# Substitutions in a minibinder against D,D-heptose 1,7-bisphosphate phosphatase

The target was bacterial D,D-heptose 1,7-bisphosphate phosphatase.

Target sequence: MPNNRFGNTMKKAVFFDRDGVLNHDSGYVYKIEDFKWIKGAKEAIKLFNDRDYLVFVVTNQSGIARGFYTEHELKSLHAYMQQELKSANAHIDEFVYCPHHPEATVAEFKQNCQCRKPQPGMLTYLLKKWKLNPQNCILIGDKKRDLDAAENAEIKGYLFNAITENYEQKQEIETDLCAFVKSKVFNQD

Starting minibinder: VSLFERLSRRERLLISELEEFADEIGEESGLSEEEEGLLRAYREAFETLSPAALAEFVRARDEYERR

Here is the predicted structure of the unmutated complex.
């Protein structure tokens, strides 16, 4: 039965920030050669897929506004991500990005938009398009602006830090995103 | 090859961090003259991507943060 009424009202979704959550943030990441998955990122996406969540990426990409790279190059990187996920029997349902910045050097993208986080526009766009109730949605981000965007869209936000300090060993440890999701989102011990 | 493409990975990370810092300042209402000066230096650094302009902005940011 396509488009079951209970299915639509029961739809769940997760909104991921990209840089610092799914991939290591080495600054304006747009090339495949610079892209590196966060530990457990593909597994976290698959876990959400298997639990019948829609999975989205919502990412500020001011490098486009500044002319550092193009929308085409960004879409090529996102296509690469999807290909890597497909090999892991996982997928992202939609990538959404904000190409704007108020200080853009590329005139087309110079604006104070409603989509650049902490504004909620990318989240509200997806909520409307996919007919989602914010109460059935979560966001996972690594910055305050991600949590603020979620709050502005009435979505529960989780703060994920990929690199944490092991105080007893006085070293930095990479945190597994899938383990974080199991513990914090699904309350698995 | 654009000015950005000539930057090292370390330099790209630096300007990403500088953009984030400048965005935080620019989101405040009632900017001080010092903060306005920082935003002007930031704009020039990003327009030129020159090592001298980036270094000057880094020095100004570091002084601001030490206050």
């Amino acid at each position: 039965m396509p488009n079951n009424r209970f299915g639509n009202t029961m739809k769940k979704a997760v909104f991921f920030d990209r840089d610092g959550v799914l991939n290591h943030d080495s600054g304006y990441v747009y090339k495949i050669e610079d892209f590196k998955w966060i530990k457990g990122a593909k597994e976290a996406i698959k876990l959400f897929n298997d639990r019948d969540y829609l999975v989205f990426v919502v990412t500020n990409q001011s490098g486009i506004a500044r002319g550092f790279y193009t929308e085409h190059e960004l879409k090529s990187l996102h296509a690469y991500m999807q290909q890597e996920l497909k090999s892991a029997n996982a997928h992202i349902d939609e990538f959404v990005y904000c190409p704007h910045h108020p200080e853009a050097t590329v005139a087309e993208f110079k604006q104070n938009c409603q989509c650049r986080k902490p504004q909620p526009g990318m989240l509200t766009y997806l909520l409307k398009k996919w007919k989602l109730n914010p109460q059935n949605c979560i966001l996972i981000g690594d910055k305050k602006r991600d949590l603020d965007a979620a709050e502005n869209a009435e979505i529960k936000g989780y703060l994920f830090n990929a690199i944490t300090e092991n105080y007893e060993q006085k070293q930095e440890i990479e945190t597994d995103l899938c383990a974080f999701v199991k513990s914090k989102v699904f309350n698995q011990d | 090859v654009s000015l950005f493409e000539r930057l090292s990975r370390r330099e790209r990370l630096l300007i990403s961090e500088l953009e984030e810092f400048a965005d935080e300042i620019g989101e405040e209402s009632g900017l001080s003259e010092e903060e306005e000066g920082l935003l002007r230096a930031y704009r020039e650094a990003f327009e030129t991507l020159s090592p001298a302009a980036l270094a000057e902005f880094v020095r100004a940011r570091d002084e601001y943060e030490r206050r």

All structures and effects on binding described here were computed, and none was measured experimentally.

## The surface around target Tyr28, Arg66 and Phe68

The first step, D23Y with F46W, gave a predicted loss. Binder Asp23, on helix 1, had hydrogen-bonded to target His101 and formed a salt bridge with target Arg116, while binder Phe46, on helix 2, had rested against target Arg66 and Phe68. The variant could not be placed reliably, so the missing charge and the bulkier rings both remained suspects.

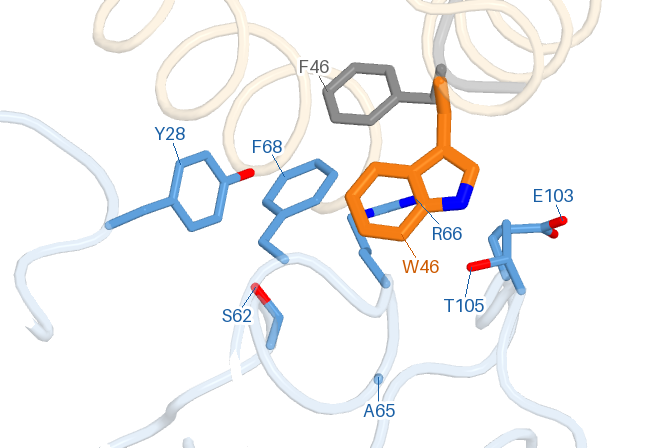
F46W overlaid on the earlier pose, with the old side chain gray, the new one orange and target residues, including Arg66 and Phe68, blue. In every panel, a dashed line is a polar contact in that particular model; a bond that most other predictions lack is treated as absent in the text.

S16F with F46K, again made on the starting design, sharply decreased predicted affinity. Binder Ser16, on helix 1, had lain against target Tyr28, where a phenyl ring may not have fitted. Lysine at 46 would also have brought positive charge toward target Arg66. No dependable pose emerged to distinguish these explanations.

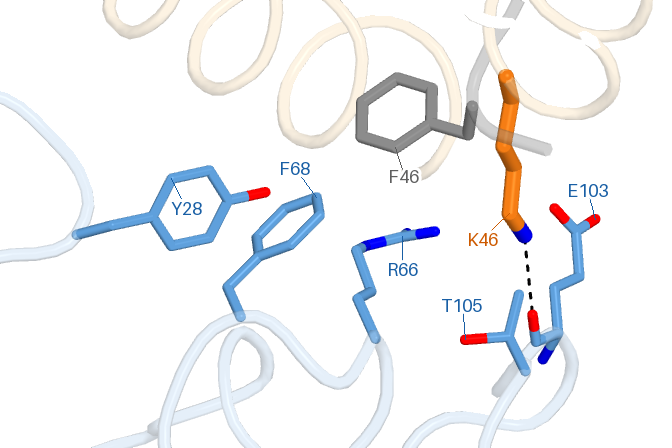
F46K beside target Tyr28, Arg66 and Phe68.

L13V with E20Q was predicted to be harmless, though it did not displace the incumbent. On binder helix 1, Val13 kept the leucine's contact with target Ser26. Gln20 still touched target Lys143 but gave up the glutamate's salt bridges to Lys143 and Arg145. Binder Asp23 picked up a bridge to Arg145, which may have compensated.

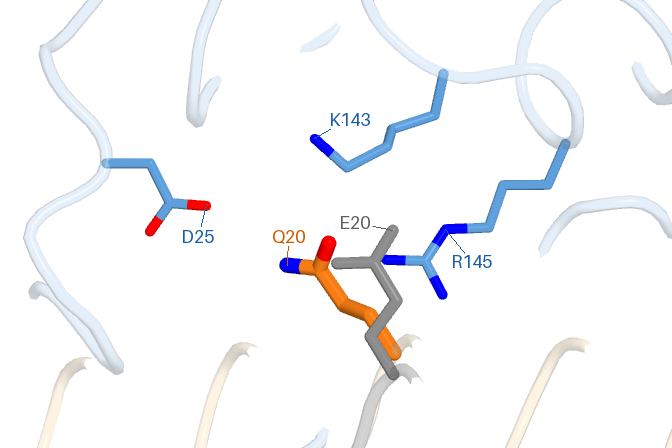
E20Q with target Asp25, Lys143 and Arg145.

Predicted affinity hardly moved with F4L and R43K, and neither was kept. In the binder's N-terminal loop, Leu4 retained the phenylalanine's contacts with target Tyr28 and Phe68 and added Tyr30, while binder Ser2 gained a hydrogen bond to the Phe68 backbone. On helix 2, Lys43 touched target Glu103 without the arginine's salt bridge. Small gains and losses may have cancelled.

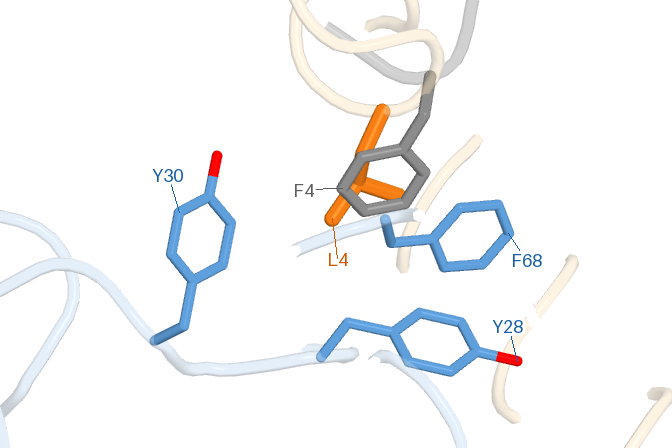
F4L among target Tyr28, Tyr30 and Phe68.

F4E with E19K produced a large predicted loss. Binder Glu19, on helix 1, had hydrogen-bonded to target Tyr28 and Ser62 and paired with target Arg66. Lysine reversed that charge, while glutamate at 4 put a carboxylate where a hydrophobic side chain had met two target rings. Either could explain why the complex became uncertain.

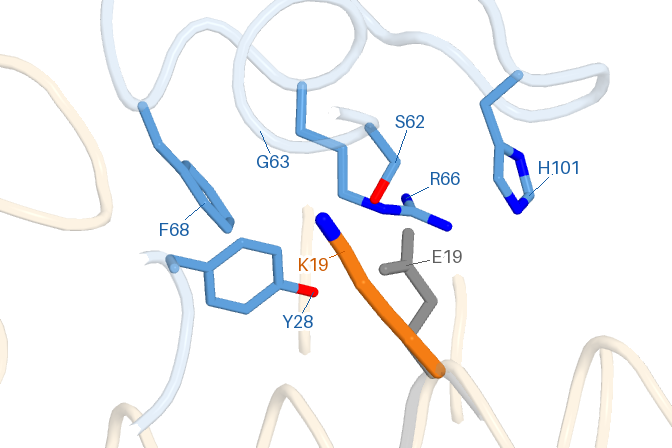
E19K overlaid on the earlier pose, near target Tyr28, Ser62 and Arg66.

The next step, I15L with E19R, was expected to reduce affinity greatly. Binder Ile15 had leaned on target Tyr28 from helix 1, and leucine preserved its hydrophobic character. Arginine at 19, facing target Arg66, seemed the likelier problem, although there was no trustworthy arrangement to inspect.

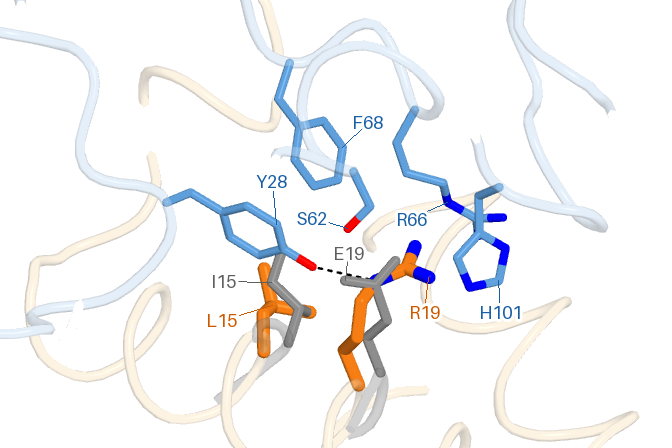
I15L and E19R with target Tyr28, Ser62, Arg66 and Phe68.

F4Y with F46L was predicted to be harmful. Both binder phenylalanines had touched target Phe68, so the pair disturbed two contacts with one ring. The added hydroxyl at 4 may have been awkward to bury, or leucine at 46 may have covered target Arg66 and Phe68 less well. The binding mode was left unresolved.

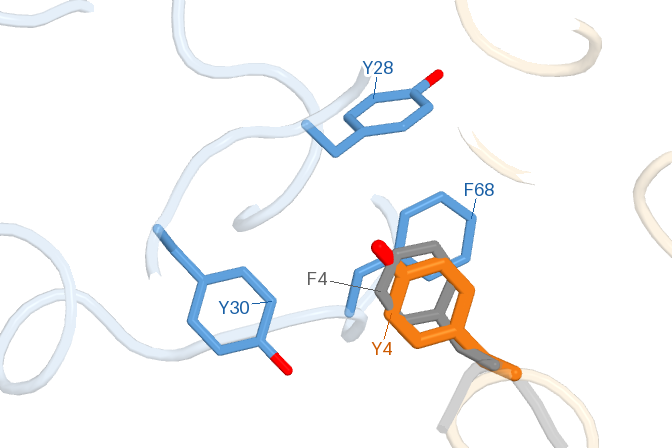
F4Y beside target Tyr28, Tyr30 and Phe68.

## The face of helix 1 and its neighbours

S16T with E20Q decreased predicted affinity. Binder Thr16 only grazed target Asp25, Gly27 and Tyr28, whereas serine had sat against Tyr28. Binder Gln20 touched target Arg145 but lacked both salt bridges, and binder Glu19 gained one to target Arg116. Since E20Q had been tolerated alongside L13V, suspicion fell on the branched threonine, though this step did not isolate it.

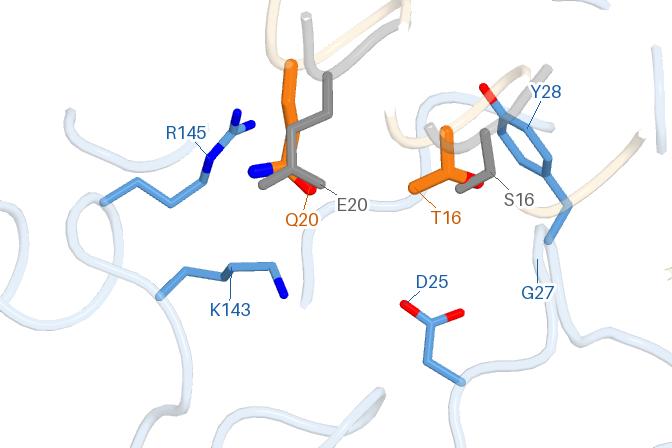
S16T and E20Q with target Gly27, Tyr28, Lys143 and Arg145.

A large predicted loss followed I15E with E19D. Aspartate kept the charge at binder position 19 but, one methylene shorter, may have failed to reach target Tyr28, Ser62 and Arg66 together. Glutamate at 15 meanwhile replaced a hydrophobic partner of Tyr28. With two substitutions and no credible pose, a need for length at 19 remained an inference.

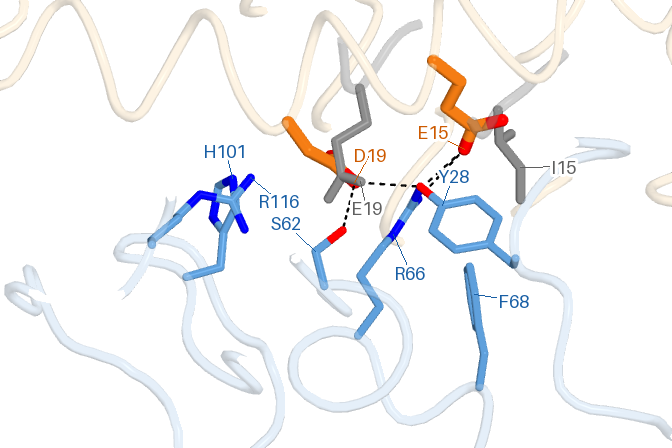
I15E and E19D near target Tyr28, Ser62 and Arg66.

E5F with S16M was expected to reduce affinity. Binder Glu5, in the N-terminal loop, had only brushed target Tyr30, so it had little contact to lose. The variant's placement was uncertain, but methionine was the third larger residue at 16 to accompany a loss, suggesting little room against target Tyr28.

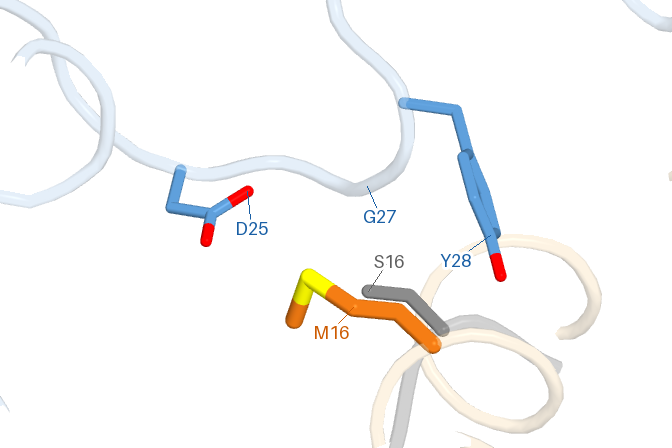
S16M with target Asp25, Gly27 and Tyr28.

With F4W and E19V, predicted affinity fell steeply. Valine could supply neither the hydrogen bonds nor the salt bridge of binder Glu19, and tryptophan may have crowded target Tyr28 and Phe68. Every replacement of Glu19 had now come with a large loss and an ill-defined complex, albeit always beside a second substitution.

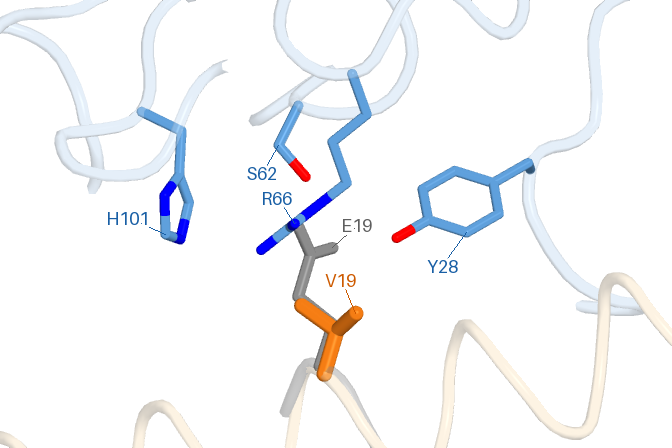
E19V with target Tyr28, Ser62, Arg66 and His101.

## The contacts with target His101, Arg116 and Arg66

D23S with F46E brought a predicted loss. Serine at binder position 23 could not maintain the salt bridge to target Arg116. Glutamate at 46 might in principle have paired with target Arg66, but it removed the ring that had met target Phe68, and no convincing pose supported such a trade.

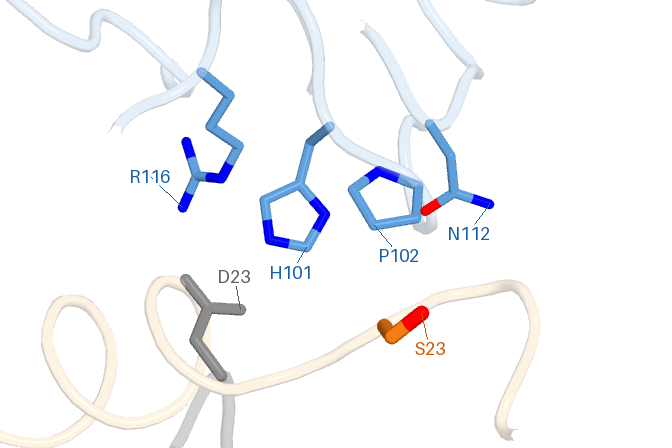
D23S overlaid on the earlier pose, near target His101 and Arg116.

D23N with F46R was predicted to be very harmful. Asparagine kept roughly the shape of binder Asp23 without its charge, and arginine replaced an aromatic group beside target Arg66 with a cation. The geometry was uncertain, but the size of the loss echoed the step containing F46K, consistent with repulsion. The starting design remained the incumbent.

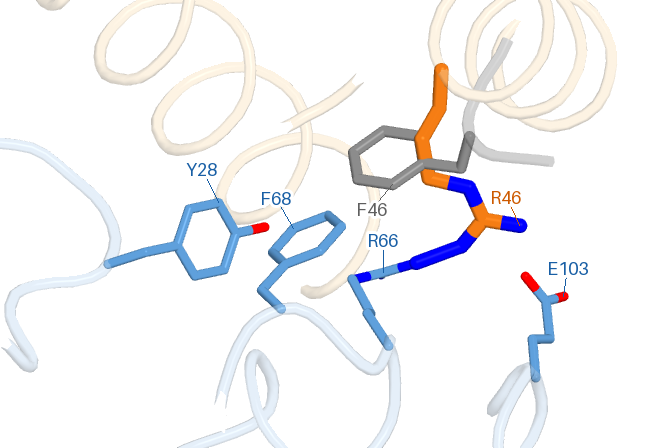
F46R near target Arg66, Phe68 and Glu103.

## Helix 1 against target Tyr28

S16A with E44A gave a predicted gain and became the incumbent. Binder Ala16 kept the contact with target Tyr28 and, in this model, also touched Gly27. A small, nonpolar, helix-favoring residue plausibly suited a spot where larger ones had fared badly. Binder position 44, on helix 2, made no consistent target contact before or after, but an indirect contribution could not be excluded.

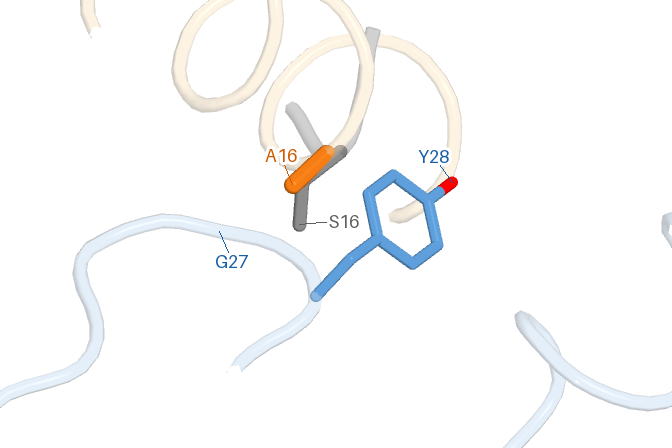
S16A against target Gly27 and Tyr28.

Adding I15L and E27S increased predicted affinity, and both were carried forward. Binder Leu15 reached target Phe68 as well as Tyr28, and binder Phe46 regained the Phe68 contact seen at the start. Loop residue Ser27 gave up the glutamate's contact with target Pro118 and its salt bridge to target Arg145. Better packing against the rings may have outweighed that cost, which also pointed to E19R as the trouble in the earlier I15L pair.

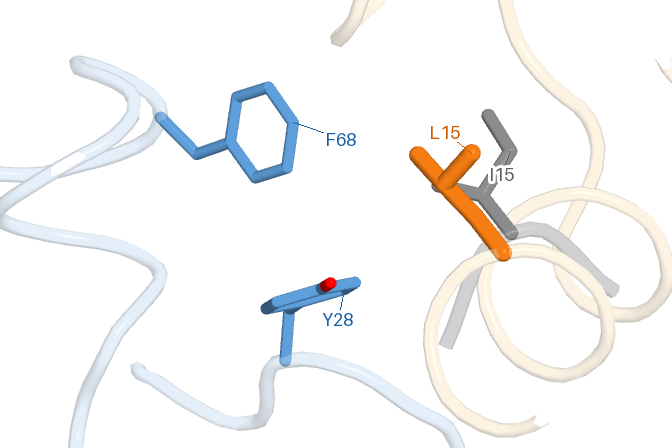
I15L with target Tyr28 and Phe68.

## Helix 2 and the loops

Y42F with L49I was expected to reduce affinity relative to the new incumbent. Binder Tyr42 had hydrogen-bonded to target Arg66, which phenylalanine, lacking the hydroxyl, scarcely reached. Loop residue Ile49 kept the leucine's contact with target Phe68. The missing hydrogen bond was the simplest explanation, and easing a like-charge approach between binder Arg12 and target Lys31 did not rescue the variant.

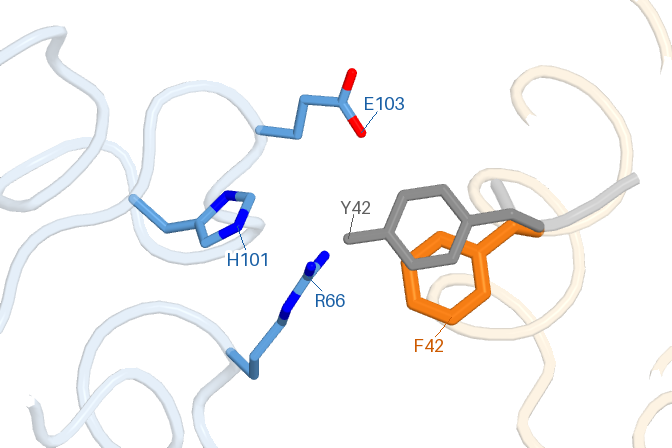
Y42F with target Arg66, His101 and Glu103.

The reversion A16S, paired with F46R, led to a predicted loss and was dropped. Binder Ser16 still touched target Tyr28. Binder Arg46 formed a salt bridge with target Glu103, but it lay against the like-charged target Arg66, and both it and binder Leu49 lost contact with target Phe68. The new bridge apparently could not repay those costs, though the reversion may have contributed.

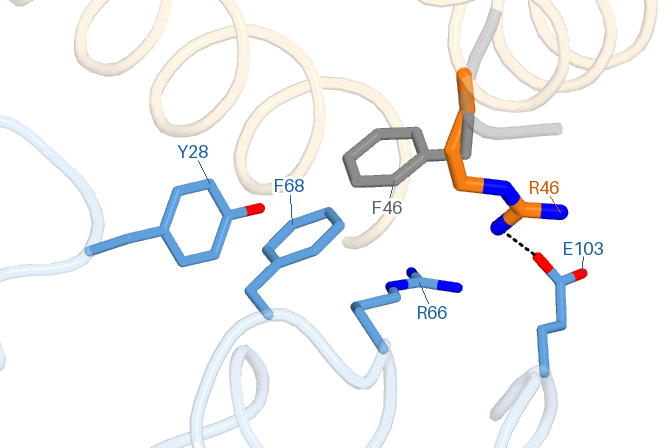
F46R among target Tyr28, Arg66, Phe68 and Glu103.

L3A with G26L was predicted to be helpful, and both were kept. Neither binder loop position made a persistent target contact before or after, so the contacts did not explain the gain.

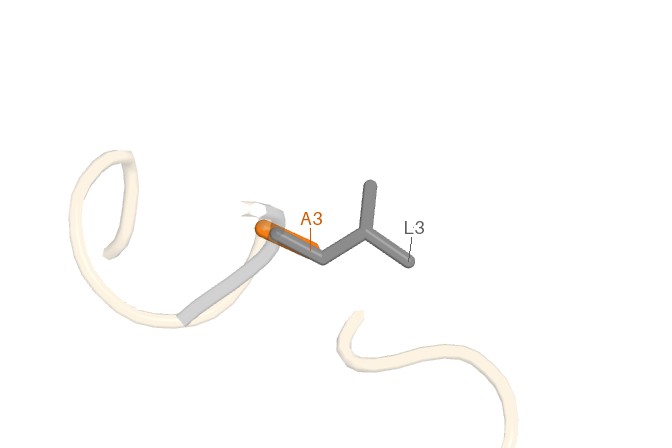
L3A, with no target residue near enough to be drawn.

## The whole interface

The best design carried L3A, I15L, S16A, G26L, E27S and E44A. It showed a large predicted gain over the start, with a confidently modelled interface.

Final sequence: VSAFERLSRRERLLLAELEEFADEILSESGLSEEEEGLLRAYRAAFETLSPAALAEFVRARDEYERR

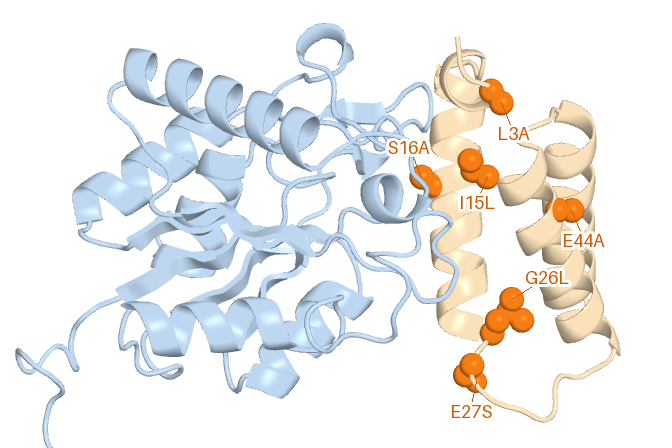
The final complex, with the target pale blue, the binder pale orange and side chains that differ from the start as orange spheres.

The predictions favored a hydrophobic cover for target Tyr28 and Phe68, supplied by binder Phe4, Leu15, Ala16, Phe46 and Leu49. Position 16 did best when very small, and 46 as phenylalanine, while leucine appeared acceptable at 4.

Beside that cover, they favored specific polar partners: binder Glu19 for target Tyr28, Ser62 and Arg66, binder Asp23 for target His101 and Arg116, and binder Tyr42 for hydrogen bonds to target Arg66 and His101. Binder Arg9 and Arg12 paired with target Asp34 but were never varied, and the salt bridges from binder Glu20 and Arg43 looked more dispensable.

Because substitutions always came in pairs, each preference was an inference. Taken together, the predictions argued against replacing binder Glu19, neutralizing Asp23, removing the Tyr42 hydroxyl, enlarging position 16, or putting charge at 4, 15 or 46, especially a positive charge beside target Arg66.